# A minibinder against a putative HTH-type transcriptional regulator

The starting design is a 76-residue minibinder that rests two helices against its target, a putative HTH-type transcriptional regulator. All structures and binding outcomes here come from computation, not measurement.

Target sequence: MTVSEVSTQPAITDGSNDGEGMCPHRLVLEHVTSRWGVLVLISLLERPYRFGELRRAIGRVSEKMLTQTLQTLERDGLVHRDAKPVIPPRVDYSLTDLGREAAEQVRALASWTQERMDQVQAARRTYDEAREAYDRARA

Starting design: NIQEKLLALVEEINDIENSIEDKKDEFEDLIEEARAGGEDAKEALEKAIEIAEEIKELKSEYKEKMKEAKKLYYAQ

Along the binder's first helix, Leu6, Leu7, Val10 and Ile13 meet the target strand and loop running from Ala83 to Pro89. Binder Glu11 pairs with target Arg81, and binder Asp22 and Asp25 with target Arg55. The second helix sets Met66, Lys70 and Tyr73 against the same loop. Each variant is made from, and compared with, the running best, initially this design.

## The loop edge and the arginines

Would the binder be expected to bind better or worse after Leu7→Phe/Tyr73→Phe?

Prediction: Worse, apparently. Binder Leu7 lies against target Ala83 and Lys84, and binder Tyr73 against target Val86 and Ile87. The variant cannot be placed reliably, so either the added bulk or the missing hydroxyl could be responsible.

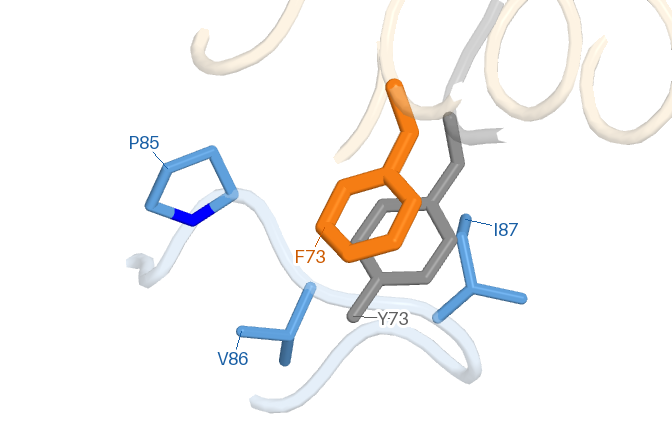
Tyr73→Phe beside target Pro85, Val86 and Ile87, with the old side chain gray, the new one orange and target residues blue. These views use one predicted model apiece and draw its polar contacts as dashes; only those that persist from model to model count as bonds in the text.

What does Glu21→Phe/Lys42→Glu do to predicted affinity?

Prediction: Reduces it. Binder Glu21 grazes target Arg55, while binder Lys42 has no lasting contact. Removing an acid near an arginine may hurt, but no dependable pose emerges to support this.

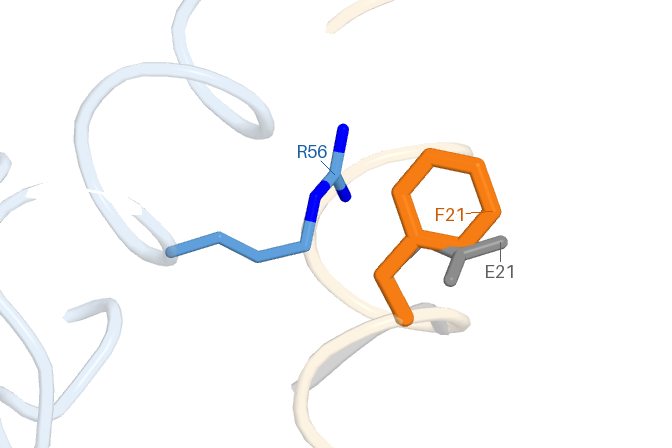
Glu21→Phe, overlaid on the earlier design's pose, with target Arg56.

Which direction does modelled binding move with Glu11→Asp/Glu17→Tyr?

Prediction: Downward. Binder Glu11 forms a salt bridge with target Arg81 and touches Ala83, while binder Glu17 skims target Arg50. The variant's placement is uncertain, and neither mutation can be singled out.

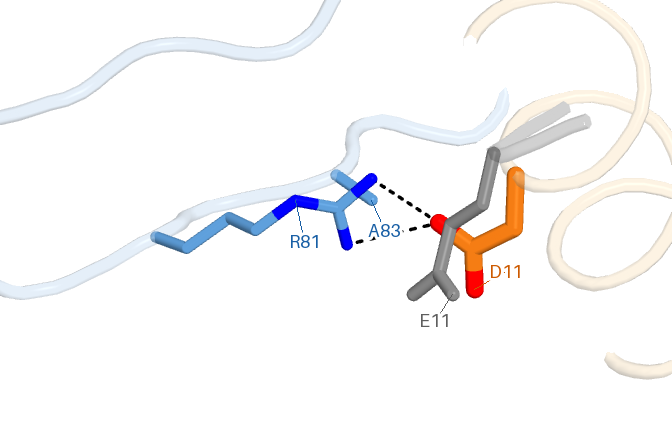
Glu11→Asp with target Arg81 and Ala83.

Should the binder be expected to bind better or worse after Asp22→Glu/Ser60→Glu?

Prediction: Neither, it should be similar. The longer binder Glu22 keeps a hydrogen bond to the backbone of target Glu63, but nears that residue's negative charge and loses the Arg55 salt bridge. A new bridge from binder Glu21 to target Arg56 may compensate. Binder position 60 stays off the interface, and the starting design remains the running best.

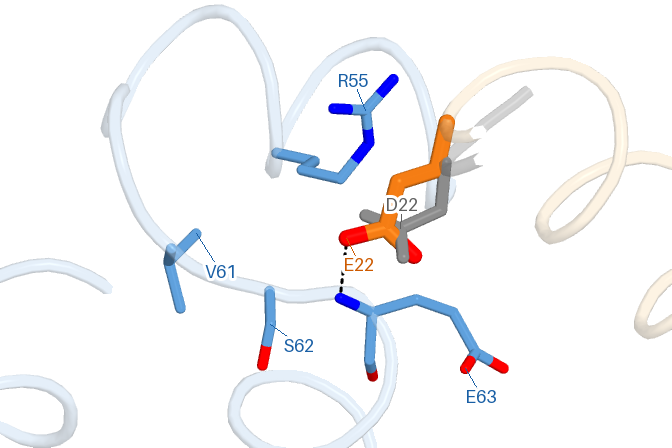
Asp22→Glu with target Arg55, Val61, Ser62 and Glu63.

What does Glu11→Asp/Glu21→Asp do to computed affinity?

Prediction: Raises it, and both mutations are carried forward. Binder Asp11 keeps the salt bridge to target Arg81, though it sheds its packing. Binder Asp21 now bridges to target Arg55 and Arg56 and adds a backbone hydrogen bond with Arg55. The shorter acid plausibly suits this positive patch, although neither mutation is tested alone.

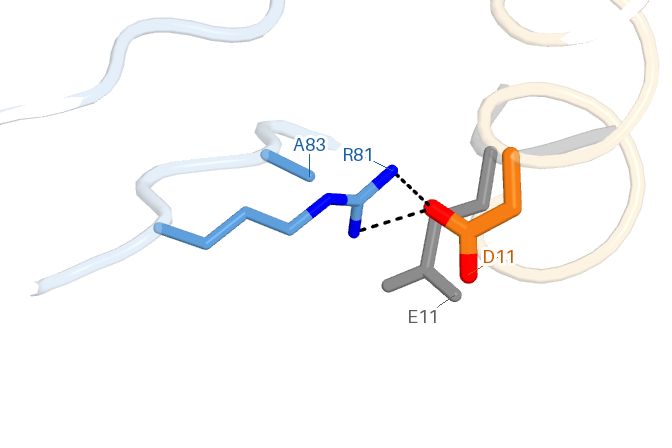
Glu11→Asp beside target Arg81 and Ala83.

Which direction does predicted binding move with Asp21→Gln/Tyr73→Leu?

Prediction: Steeply downward, with no trustworthy pose. Neutral glutamine cannot replace binder Asp21's salt bridges to target Arg55 and Arg56, and leucine offers target Val86 and Ile87 less surface than tyrosine. Both may matter.

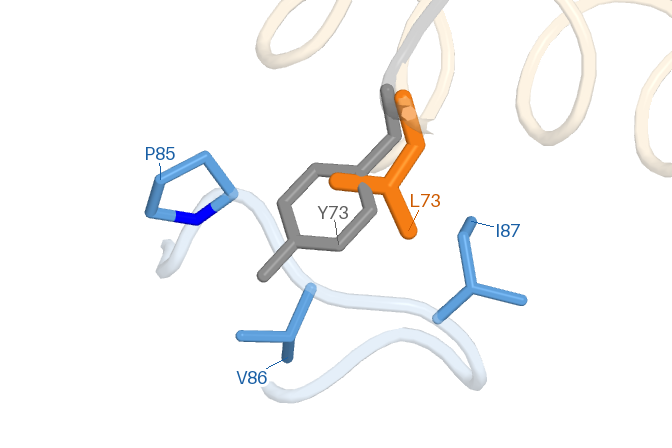
Tyr73→Leu with target Pro85, Val86 and Ile87.

## The face of the first helix

Would modelled binding be better or worse after Leu6→Arg?

Prediction: Much worse, apparently. Binder Leu6 rests on target Pro85, and the variant finds no convincing placement. A long, charged side chain probably makes a poor partner for proline's nonpolar ring.

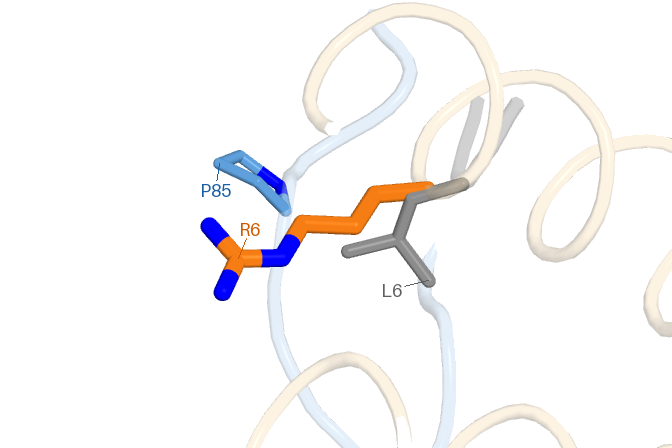
Leu6→Arg with target Pro85.

What does Gln3→Ile/Leu7→Trp do to expected affinity?

Prediction: Reduces it greatly. In the running best, binder Leu7 sits against target Pro85, which binder Gln3 only brushes. Tryptophan may be too large here, as phenylalanine may be, but both come with a second mutation and neither gives a reliable pose.

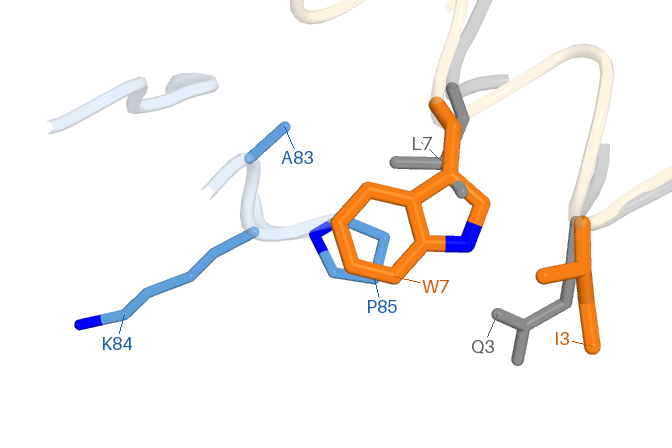
Gln3→Ile/Leu7→Trp with target Ala83, Lys84 and Pro85.

Which direction does computed binding move with Asn18→Tyr?

Prediction: Sharply downward. Binder Asn18 lies against target Phe51. Aromatic rings can pair well, yet this variant has no credible placement, suggesting too little room for a second ring.

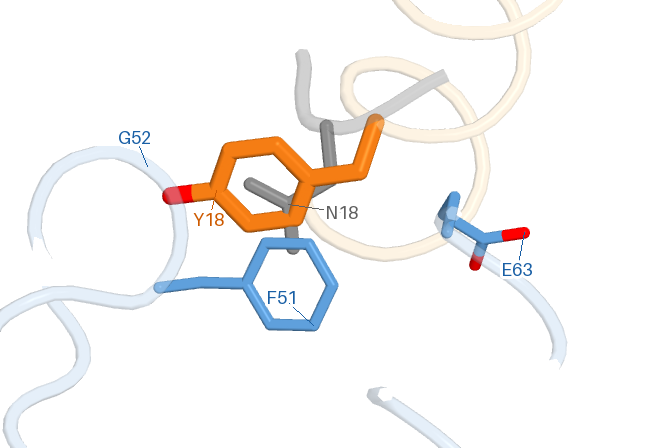
Asn18→Tyr with target Phe51, Gly52 and Glu63.

Would the binder be predicted to bind better or worse after Asn14→Tyr/Asp25→Trp?

Prediction: Far worse. Binder Asn14 contacts target Val91, and binder Asp25 pairs with target Arg55. Crowding or the loss of that charge pair could explain it, though the new contacts are unresolved.

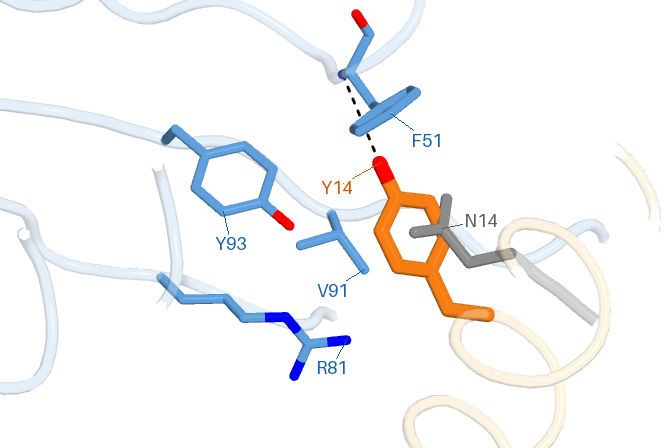
Asn14→Tyr with target Phe51, Arg81, Val91 and Tyr93.

What does Leu7→Ile do to modelled affinity?

Prediction: Reduces it. Binder Ile7 still meets target Pro85, but farther along, binder Asp21 loses its salt bridge to target Arg56. Branching closer to the backbone may shift how the helix sits.

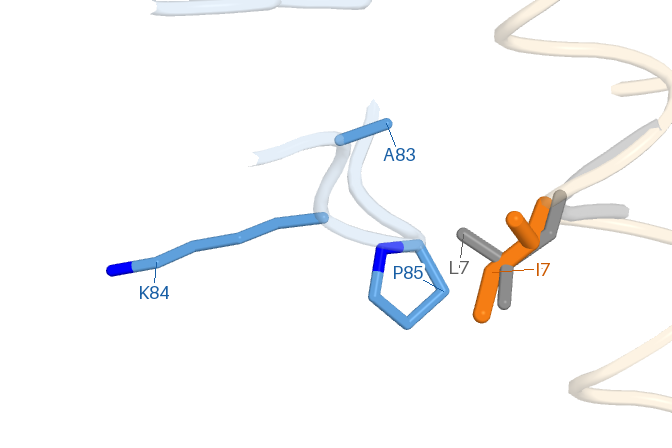
Leu7→Ile with target Ala83, Lys84 and Pro85.

## The proline-rich loop and the target's helices

Which direction does expected binding move with Ala69→Tyr?

Prediction: Strongly upward, and Tyr69 joins the running best. Binder Ala69 hardly reaches target Ile87. Tyrosine lies against target Pro85, Val86, Ile87 and Pro89 and hydrogen-bonds to the backbone of Pro85 and Val86. It seems to suit both the loop's nonpolar side chains and its polar backbone. Binder Val10 also gains contact with target Ala83 and Pro85, while binder Leu6 eases away from Pro85.

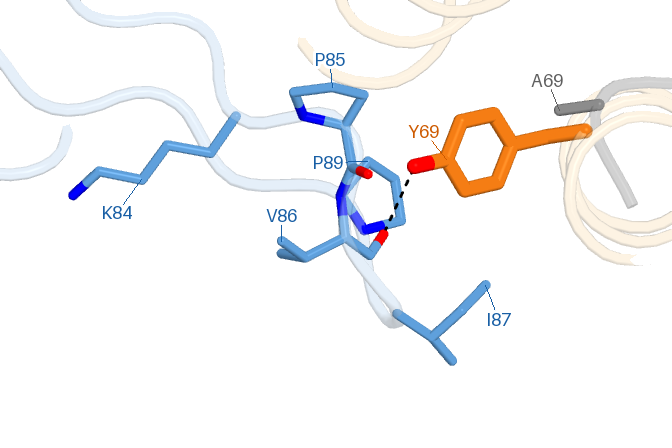
Ala69→Tyr with target Lys84, Pro85, Val86, Ile87 and Pro89.

Would computed binding be better or worse after Leu6→Tyr/Asp22→Leu?

Prediction: Worse, apparently. Binder Leu22 still touches target Arg55 but gives up that salt bridge and the hydrogen bond to target Glu63. Binder Tyr6 and Met66 gain packing against target Pro85 and Pro88, respectively. However, binder Leu7 and Val10 both leave target Ala83, and Leu7 also leaves Pro85, which may outweigh those gains.

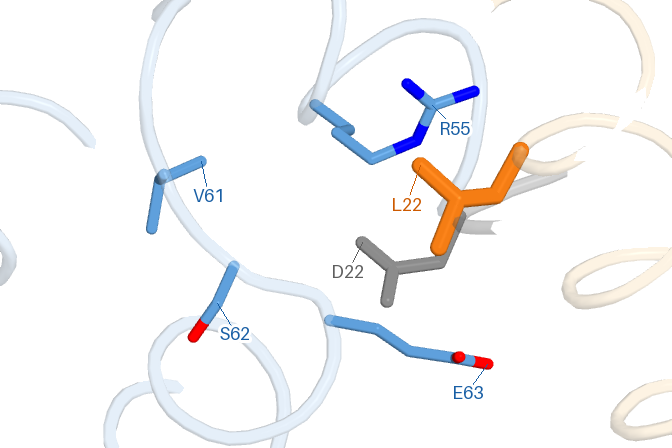
Asp22→Leu with target Arg55, Val61, Ser62 and Glu63.

What does Tyr69→Asp do to predicted affinity?

Prediction: Reduces it severely, leaving no dependable pose. A short, charged aspartate probably cannot reproduce either binder Tyr69's broad packing on the target loop or its reach to the loop's backbone.

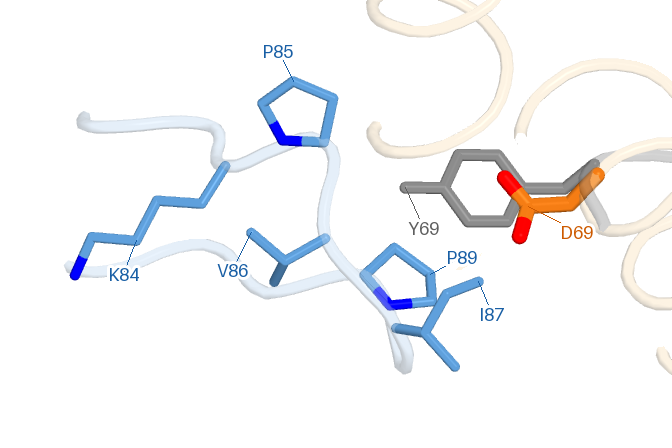
Tyr69→Asp, overlaid on the earlier design's pose, with target Lys84, Pro85, Val86, Ile87 and Pro89.

Which direction does modelled binding move with Ala8→Pro/Asn14→Ser?

Prediction: Nowhere; it stays about flat, and neither mutation is kept. Binder position 8 remains off the interface, although proline usually strains a helix. Binder Ser14 only grazes target Val91, where asparagine packs. New contacts from binder Leu6 to target Pro85 and binder Tyr74 to target Ile87 may offset this.

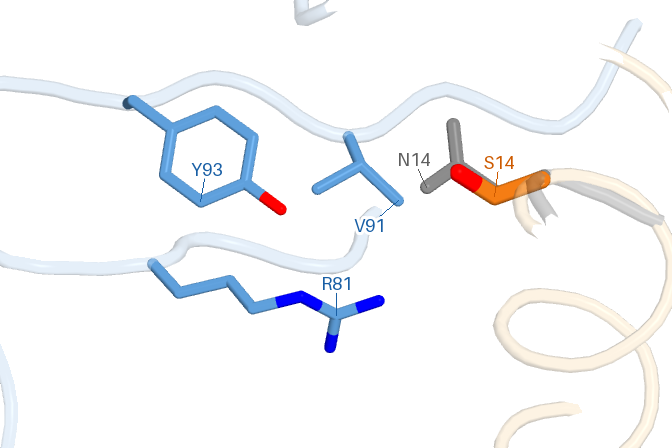
Asn14→Ser with target Arg81, Val91 and Tyr93.

Would the binder be expected to bind better or worse after Lys70→Arg?

Prediction: Neither, it should be similar, so Lys70 stays. Both long, positive side chains merely skim target Ile87, which probably leaves little to gain or lose.

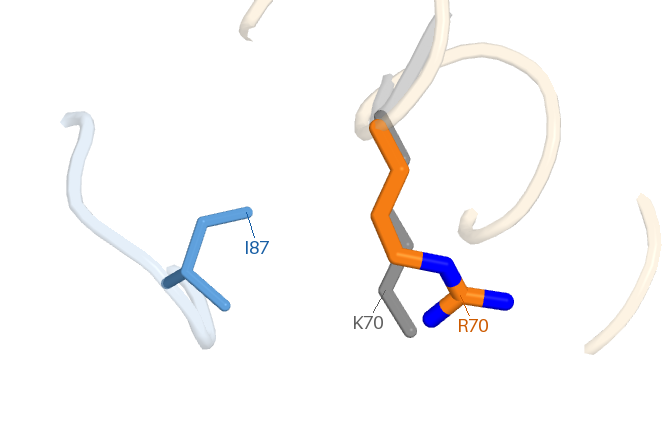
Lys70→Arg with target Ile87.

What does Asp22→Gly/Asp40→Gly do to computed affinity?

Prediction: Raises it, and both mutations are carried forward. Binder Gly22 scarcely touches target Arg55 and Glu63, giving up aspartate's salt bridge and hydrogen bond. Position 40, in the binder's loop, has no stable target contact before or after. The contacts do not explain this gain.

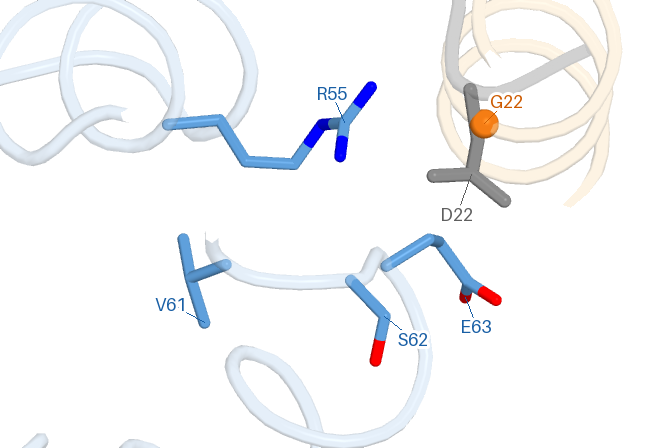
Asp22→Gly with target Arg55, Val61, Ser62 and Glu63.

Which direction does predicted binding move with Ile13→Tyr/Tyr73→Ile?

Prediction: Far downward. Binder Tyr13 keeps the contact with target Pro89. Binder Ile73 holds target Ile87 but loses Val86, and binder Tyr69 loses target Ile87. Poorer coverage of the loop is a likely cause, though either mutation could produce it.

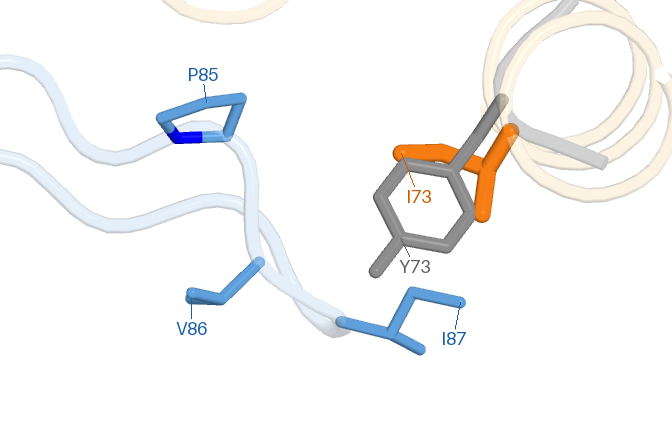
Tyr73→Ile with target Pro85, Val86 and Ile87.

## The whole interface

The overall best design carries Glu11→Asp/Glu21→Asp/Asp22→Gly/Asp40→Gly/Ala69→Tyr. It is predicted to bind far better than the start, with a confidently modelled interface.

Final design: NIQEKLLALVDEINDIENSIDGKKDEFEDLIEEARAGGEGAKEALEKAIEIAEEIKELKSEYKEKMKEYKKLYYAQ

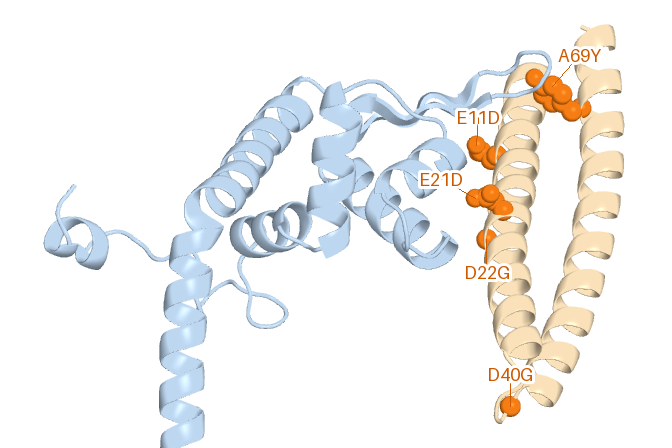
The final complex, with the target pale blue, the binder pale orange and side chains that differ from the start as orange spheres.

The predictions favor a binder that covers the target's Pro85 to Pro89 loop with nonpolar and aromatic side chains. Binder Tyr69 is the clearest single gain, combining packing with hydrogen bonds to the loop's backbone. Binder Leu7, Val10, Ile13, Met66, Tyr73 and Tyr74 complete that surface.

They also favor short acids facing the target's arginines: binder Asp11 for Arg81, and binder Asp21 and Asp25 for Arg55. Position 22 need not be acidic, since the best design has glycine there. Compact side chains appear to suit binder positions 14 and 18, opposite target Val91 and Phe51.

The single mutations the predictions disfavor are arginine at binder position 6, isoleucine at 7, tyrosine at 18 and aspartate at 69. Large rings at 6, 7, 13, 14, 17, 21 or 25 and replacements for Tyr73 also look unpromising, though that evidence comes only from paired mutations.